# Side-chain replacements in a minibinder for a nicotinamidase-related amidase

The target is a bacterial nicotinamidase-related amidase.

Target sequence: MSNNSNTALLVMDMQTAMLGMIPEAATLTGKVAQAIESARSNNISVIYVVVGFRAGAPEISANNKGFMASKPMFANITPAEFTAIHPSVAPQENECVVVKRRVSAFTGSDLEVVLRAFQIQHLVLTGIATSGVVLSTLREAADKDYRITVLGDGCADREEEVHQFLNTRIFPRQADVVTVEEWIAGV

Starting binder sequence: MKKFKDMTPQEAVEFIASDEKFFRRFMSVYSGFFGDDDEDDDEFDSLSDEDKEDLKEKVRDAFFNLFS

The two are predicted to dock like this:
Amino acid sequence: MSNNSNTALLVMDMQTAMLGMIPEAATLTGKVAQAIESARSNNISVIYVVVGFRAGAPEISANNKGFMASKPMFANITPAEFTAIHPSVAPQENECVVVKRRVSAFTGSDLEVVLRAFQIQHLVLTGIATSGVVLSTLREAADKDYRITVLGDGCADREEEVHQFLNTRIFPRQADVVTVEEWIAGV
Amino acid sequence: MKKFKDMTPQEAVEFIASDEKFFRRFMSVYSGFFGDDDEDDDEFDSLSDEDKEDLKEKVRDAFFNLFS
Repeated sequence: MSNNSNTALLVMDMQTAMLGMIPEAATLTGKVAQAIESARSNNISVIYVVVGFRAGAPEISANNKGFMASKPMFANITPAEFTAIHPSVAPQENECVVVKRRVSAFTGSDLEVVLRAFQIQHLVLTGIATSGVVLSTLREAADKDYRITVLGDGCADREEEVHQFLNTRIFPRQADVVTVEEWIAGV
Repeated sequence: MKKFKDMTPQEAVEFIASDEKFFRRFMSVYSGFFGDDDEDDDEFDSLSDEDKEDLKEKVRDAFFNLFS
């Protein structure tokens, strides 16, 4: 039996600073906004996740090739500016926003504290990128025994081939992969 | 000067971050970030459309690496 009170919709890394660089961002945010509205109407917790750092991003390790590439920009952008969530998917006052420090939503964050407090057993994943936070969070969540659903059209990646490969060949091993429309119909 | 298309993602981020005014103009144009700031930047505005697109793509790579 599905239990909406033990389900959370994760809206991940939908930050203005990052979305503005994404082609077709309006299509993605439209899909995620629909999922958010359905979750709110059906007693499903909506939890936001953002990647963020202290001013100047001192947490970015020289060992981390990917994060080091972006470190110089944090000289010119404050933590509040960088973590700002795009208005089209904005959180309500009562909805938690979790700050992560690496790719996985669990890394350097209090996500598990929030999930435990809300007695969450089922994660519904959305956000950017499919090969980044979605993949990494899915892998870690599966090892933590969460039930997982991925909203395939509520995620996006720079490379469509990578997105499709993950949603069709990798994610189904550990998650149900459905569209936002299919998910809304079943809640 | 190295062509933007030949930069690594890190080199492109270093380039836009080297000047606060250029950085803010870049982000305003491509993300709507920093609001409706009408502040011009002659160096950014003088770039060809091709150069702007090449730079955008390199910075986009760095952003995807940030959460990929």

All structures and binding changes reflect a model's prediction for each variant, not measurement.

Step 1. With Val13Glu in binder helix 1 and Leu66Ile in helix 4, the modelled interface deteriorates, and the starting design remains the current lead. Glu13 loses target Pro72, while Ile66 gives up target Phe74 and Phe82 and touches Gly66. Isoleucine branches near the backbone and may reach these rings less easily than leucine, though either replacement could be responsible.

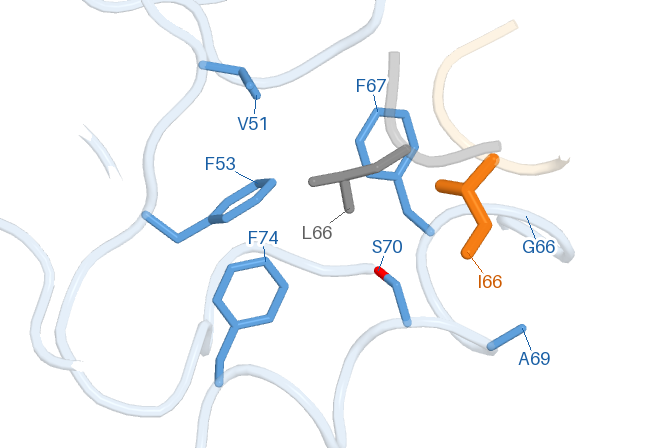
Leu66Ile near target Phe53, Phe67 and Phe74, with the old side chain gray, the new one orange and target residues blue. The close-ups each come from a single predicted structure, whose polar contacts are dashed; a bond that most other predictions lack is treated as absent in the text.

Step 2. Ala17Asp (helix 1), Glu20Asp (helix 2) and Phe64Tyr (helix 4) together are predicted to weaken binding and are dropped. In the current lead, binder Ala17 rests on target Pro72, Glu20 grazes target Asn76, and Phe64 meets target Ala129, Asp157 and Arg158. The variant cannot be placed reliably, so no new contacts explain the result.

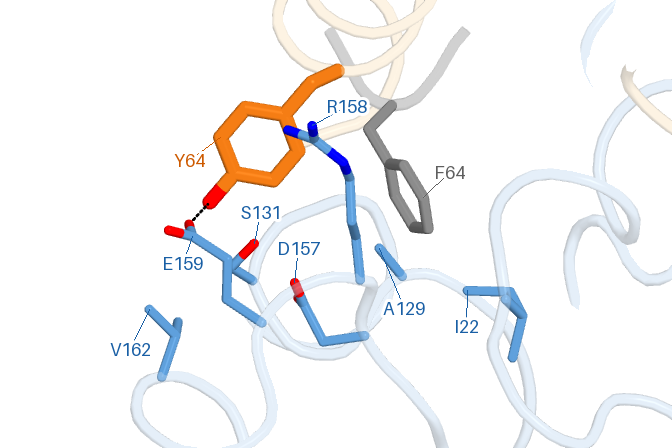
Phe64Tyr beside target Ala129, Asp157 and Arg158.

Step 3. Ala17Arg alone also makes the modelled interface deteriorate and is not kept. Binder Ala17 lies against target Pro72 and hydrogen-bonds through its backbone to target Asn76. A long, charged side chain may fit poorly here, but the variant's placement is too uncertain to tell.

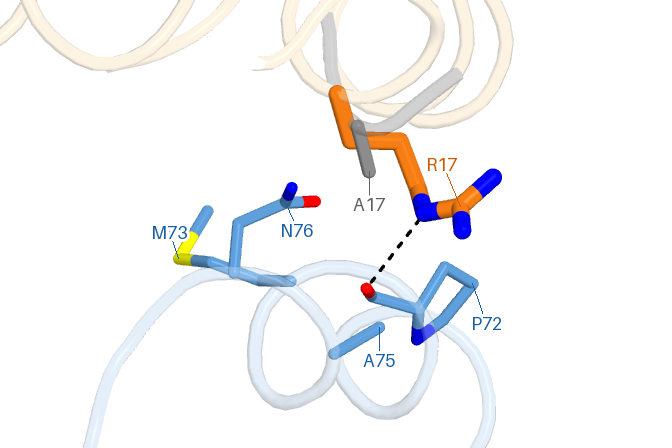
Ala17Arg near target Pro72, Met73 and Asn76.

Step 4. Phe33Leu, in a binder loop, improves the modelled interface and gives a new current lead. Leucine keeps the contacts with target Thr16 and Ile77 and exchanges target Glu81 for Ala17. The smaller aliphatic side chain may fit this largely nonpolar patch better than a flat ring.

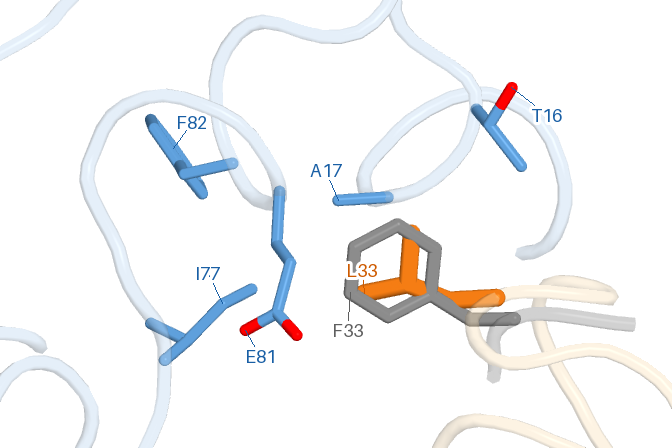
Phe33Leu among target Thr16, Ala17, Ile77 and Glu81.

Step 5. Val59Leu in helix 4 is predicted to weaken binding, so valine stays. Both side chains touch target Met21, but binder Phe26 now loses that methionine and binder Leu66 loses target Ser70. The extra carbon may disturb the surrounding packing without finding a new partner.

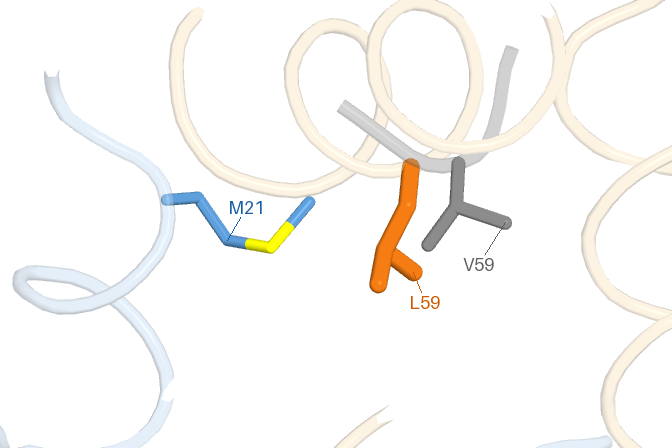
Val59Leu next to target Met21.

Step 6. When Arg60Phe and Phe64Trp enter helix 4, the modelled interface improves, and both are carried forward. Phe60 keeps target Met21 and also lies against target Met18, Ile22 and Arg158. Trp64 adds target Met18, Ala129 and Asp157, where the current lead's Phe64 meets only Arg158. The gain plausibly combines broader nonpolar packing with relief of repulsion between binder Arg60 and target Arg158, but the two replacements cannot be credited separately.

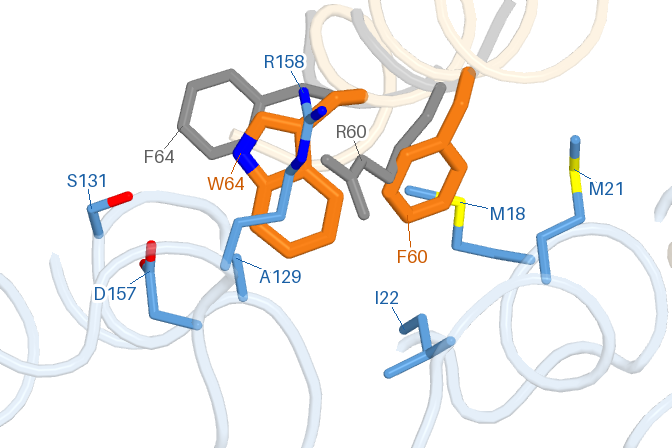
Arg60Phe and Phe64Trp with target Met18, Met21, Ala129 and Arg158.

Step 7. Glu20Tyr and Phe26Leu, both in helix 2, lower the predicted binding strength and are discarded. Tyr20 rests on target Asn76, which glutamate only brushes, and neither residue at binder position 26 holds a steady contact. Despite gains elsewhere, helix 1 loses contacts with target Ala69, Ser70 and Pro72, which suggests an unfavorable shift.

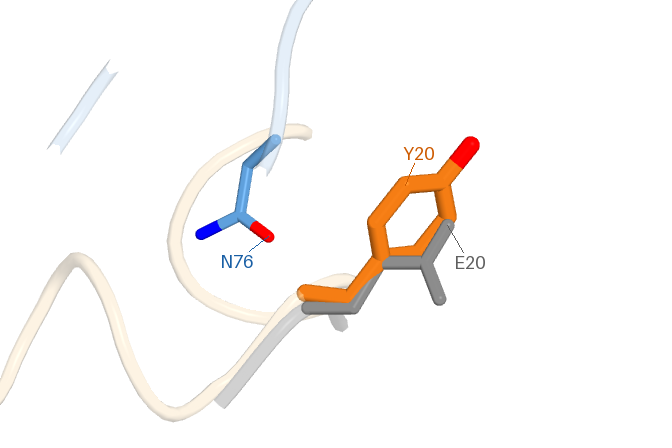
Glu20Tyr beside target Asn76.

Step 8. With Ala17Leu, the modelled interface deteriorates sharply, and the current lead stands. Leucine adds target Met73 to the Pro72 contact, but the backbone hydrogen bond to target Asn76 disappears, and binder Gln10 and Val13 lose contacts too. A bulky side chain probably prevents the close approach of helix 1 that alanine allows.

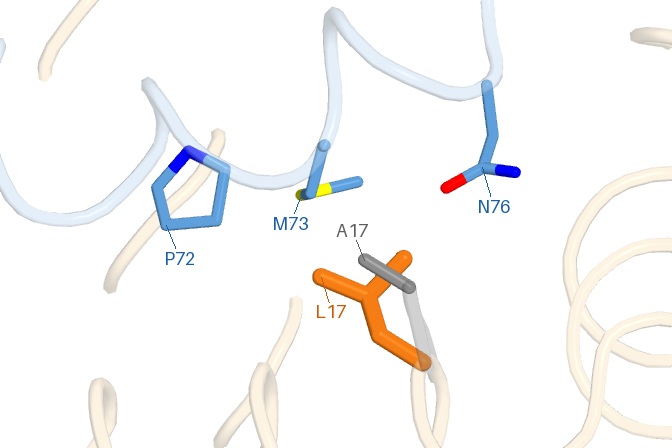
Ala17Leu with target Pro72, Met73 and Asn76.

Step 9. Gln10Leu and Val13Ser in helix 1, with Glu20Asn in helix 2, are predicted to strengthen binding, and all three join the current lead. Leu10 keeps target Ala69 and adds Pro72. Ser13 loses target Ser70 but hydrogen-bonds to the backbone of target Ala69, and Asn20 turns a marginal contact with target Asn76 into a hydrogen bond. Short polar side chains seem to suit these partners, although no replacement is tested alone.

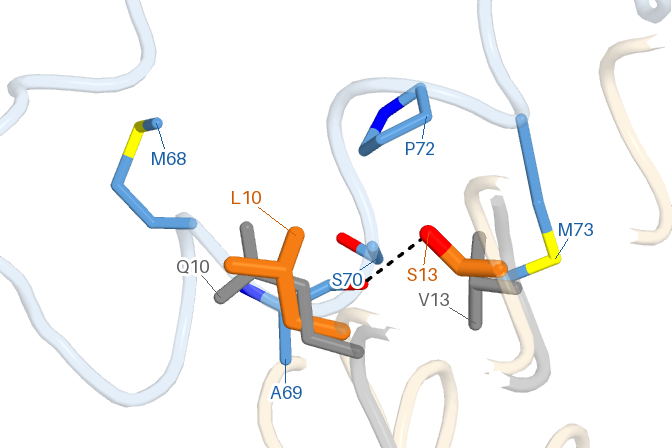
Val13Ser and Gln10Leu near target Ala69, Pro72 and Met73.

Step 10. Asn65Gly in helix 4 leaves predicted binding essentially unchanged and is not adopted. Asparagine hydrogen-bonds to the backbone of target Gly66, whereas glycine only skims target Gly66 and Phe67. That bond apparently contributes little.

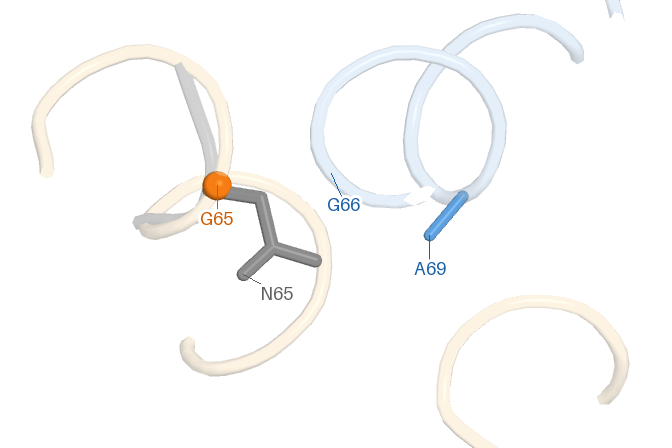
Asn65Gly near target Gly66 and Ala69.

Step 11. The helix 4 pair Phe60Ile and Leu66Phe is predicted to weaken binding greatly and is dropped. Binder positions 60, 63 and 64 all lose target Met18, while Phe66 trades target Phe82 for Val51. Uncovering the methionine is a plausible cost, though the larger ring at position 66 may also contribute.

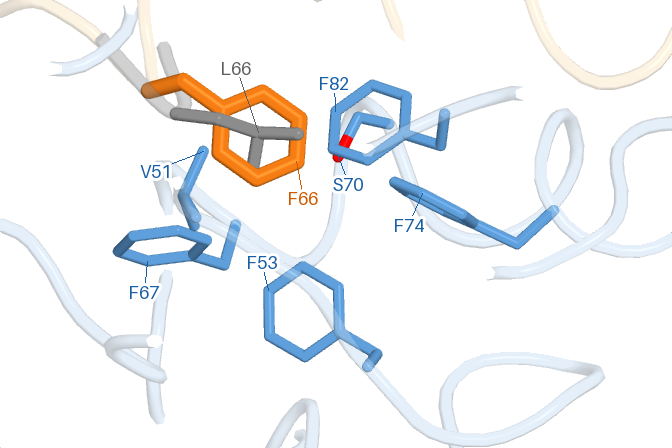
Leu66Phe among target Val51, Phe53, Phe67, Phe74 and Phe82.

Step 12. Ser31Gln in helix 2, combined with Leu66Trp, makes the modelled interface deteriorate, so neither is kept. Gln31 hydrogen-bonds to the backbone of target Ala17, which serine simply touches. Trp66 gains partners, including a hydrogen bond to target Ser70, but loses target Phe53 and Phe74. The bond from binder Ala17 to target Asn76 also goes, and the new bonds may not repay these losses.

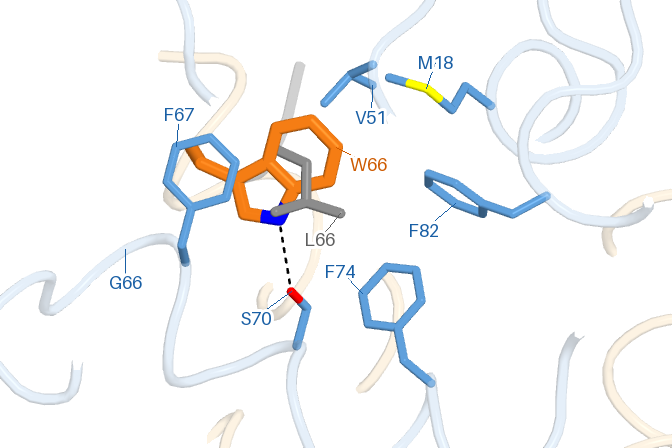
Leu66Trp with target Met18, Phe67, Ser70 and Phe82.

Step 13. Under Glu14Pro in helix 1 and Lys56Arg in helix 4, the modelled interface deteriorates severely, leaving the current lead in place. Glu14 touches target Pro72 and Lys56 grazes target Met21, but neither successor holds a steady contact. Binder Leu10 and Asn20 also lose their interactions, perhaps because proline, lacking a backbone amide hydrogen, distorts helix 1.

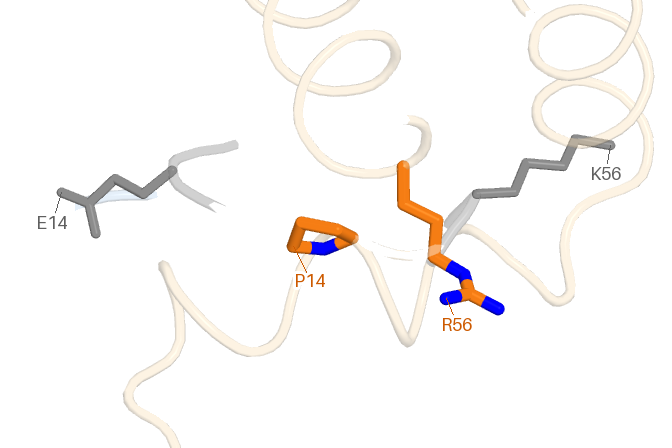
Glu14Pro and Lys56Arg, with the old binder overlaid on the new pose and no target residue near enough to draw.

Step 14. Ala62Trp and Leu66Ile in helix 4 give much weaker predicted binding and are set aside. Trp62 adds target Ser70 to alanine's contact with target Ala69, but Ile66 loses target Phe53, Phe67, Phe74 and Phe82, and helix 1 sheds contacts. The retreat from the rings echoes step 1, and the bulky tryptophan may compound it.

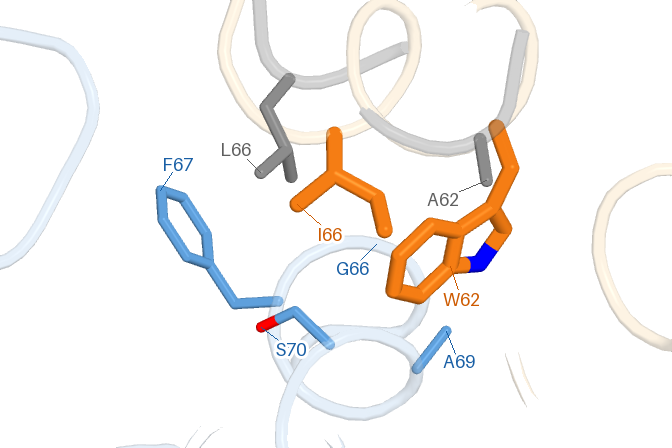
Leu66Ile and Ala62Trp near target Gly66, Phe67, Ala69 and Ser70, with the old binder overlaid on the new pose.

Step 15. Ile16Leu (helix 1), Asn20Pro (helix 2) and the C-terminal Ser68Gln are predicted to weaken binding and are not retained. Leu16 keeps target Met73 and gains a backbone hydrogen bond to target Asn76, while position 68 stays marginal. Pro20 touches Asn76 without asparagine's hydrogen bond, which may matter, but these mixed changes do not clearly explain the outcome.

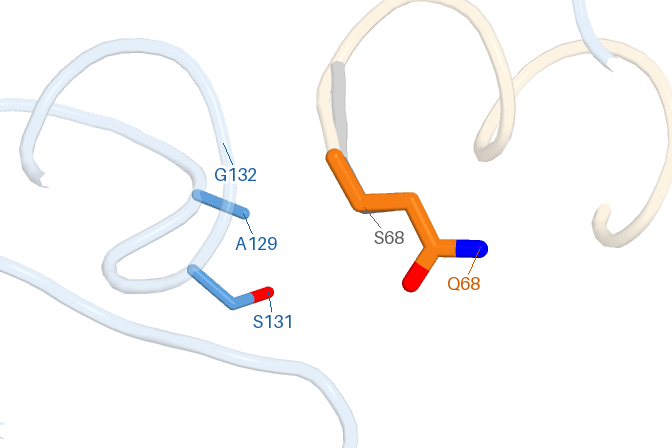
Ser68Gln near target Ala129, Ser131 and Gly132.

The best design overall comes from step 9 and is predicted to bind far more strongly than the start, with a confidently modelled interface. It carries Gln10Leu, Val13Ser, Glu20Asn, Phe33Leu, Arg60Phe and Phe64Trp.

Final binder sequence: MKKFKDMTPLEASEFIASDNKFFRRFMSVYSGLFGDDDEDDDEFDSLSDEDKEDLKEKVFDAFWNLFS

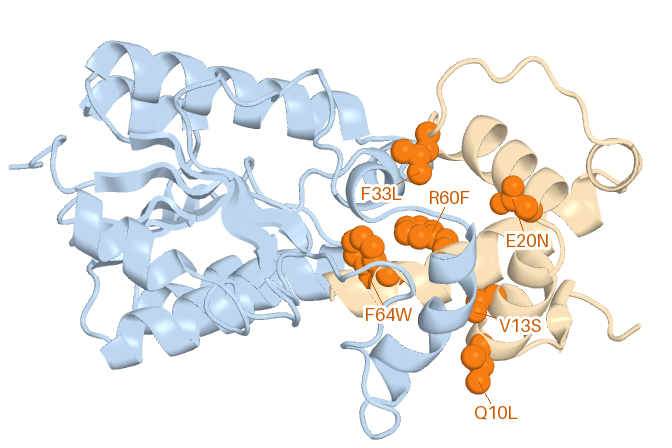
The final complex, with the target pale blue, the binder pale orange and side chains that differ from the start as orange spheres.

The predictions favor a binder with a broad nonpolar face on helix 4. Aromatic side chains at binder positions 60, 63, 64 and 67 gather around target Met18, while binder Asp61 pairs with target Arg158. Leucine appears best suited to position 66, against the target's phenylalanine cluster: variants with isoleucine, phenylalanine or tryptophan all fare worse, though each carries another replacement. Valine is preferred to leucine at binder position 59, and leucine to phenylalanine at 33, while position 65 tolerates glycine.

Along target Ala69 to Asn76, the predictions favor binder Leu10 together with short hydrogen-bonding side chains at 13 and 20, and a small alanine at 17. They argue against bulk or charge at 17 and, less certainly because the replacements come in combination, against proline at 14 or 20, tryptophan at 62 and a positive charge at 60 beside target Arg158.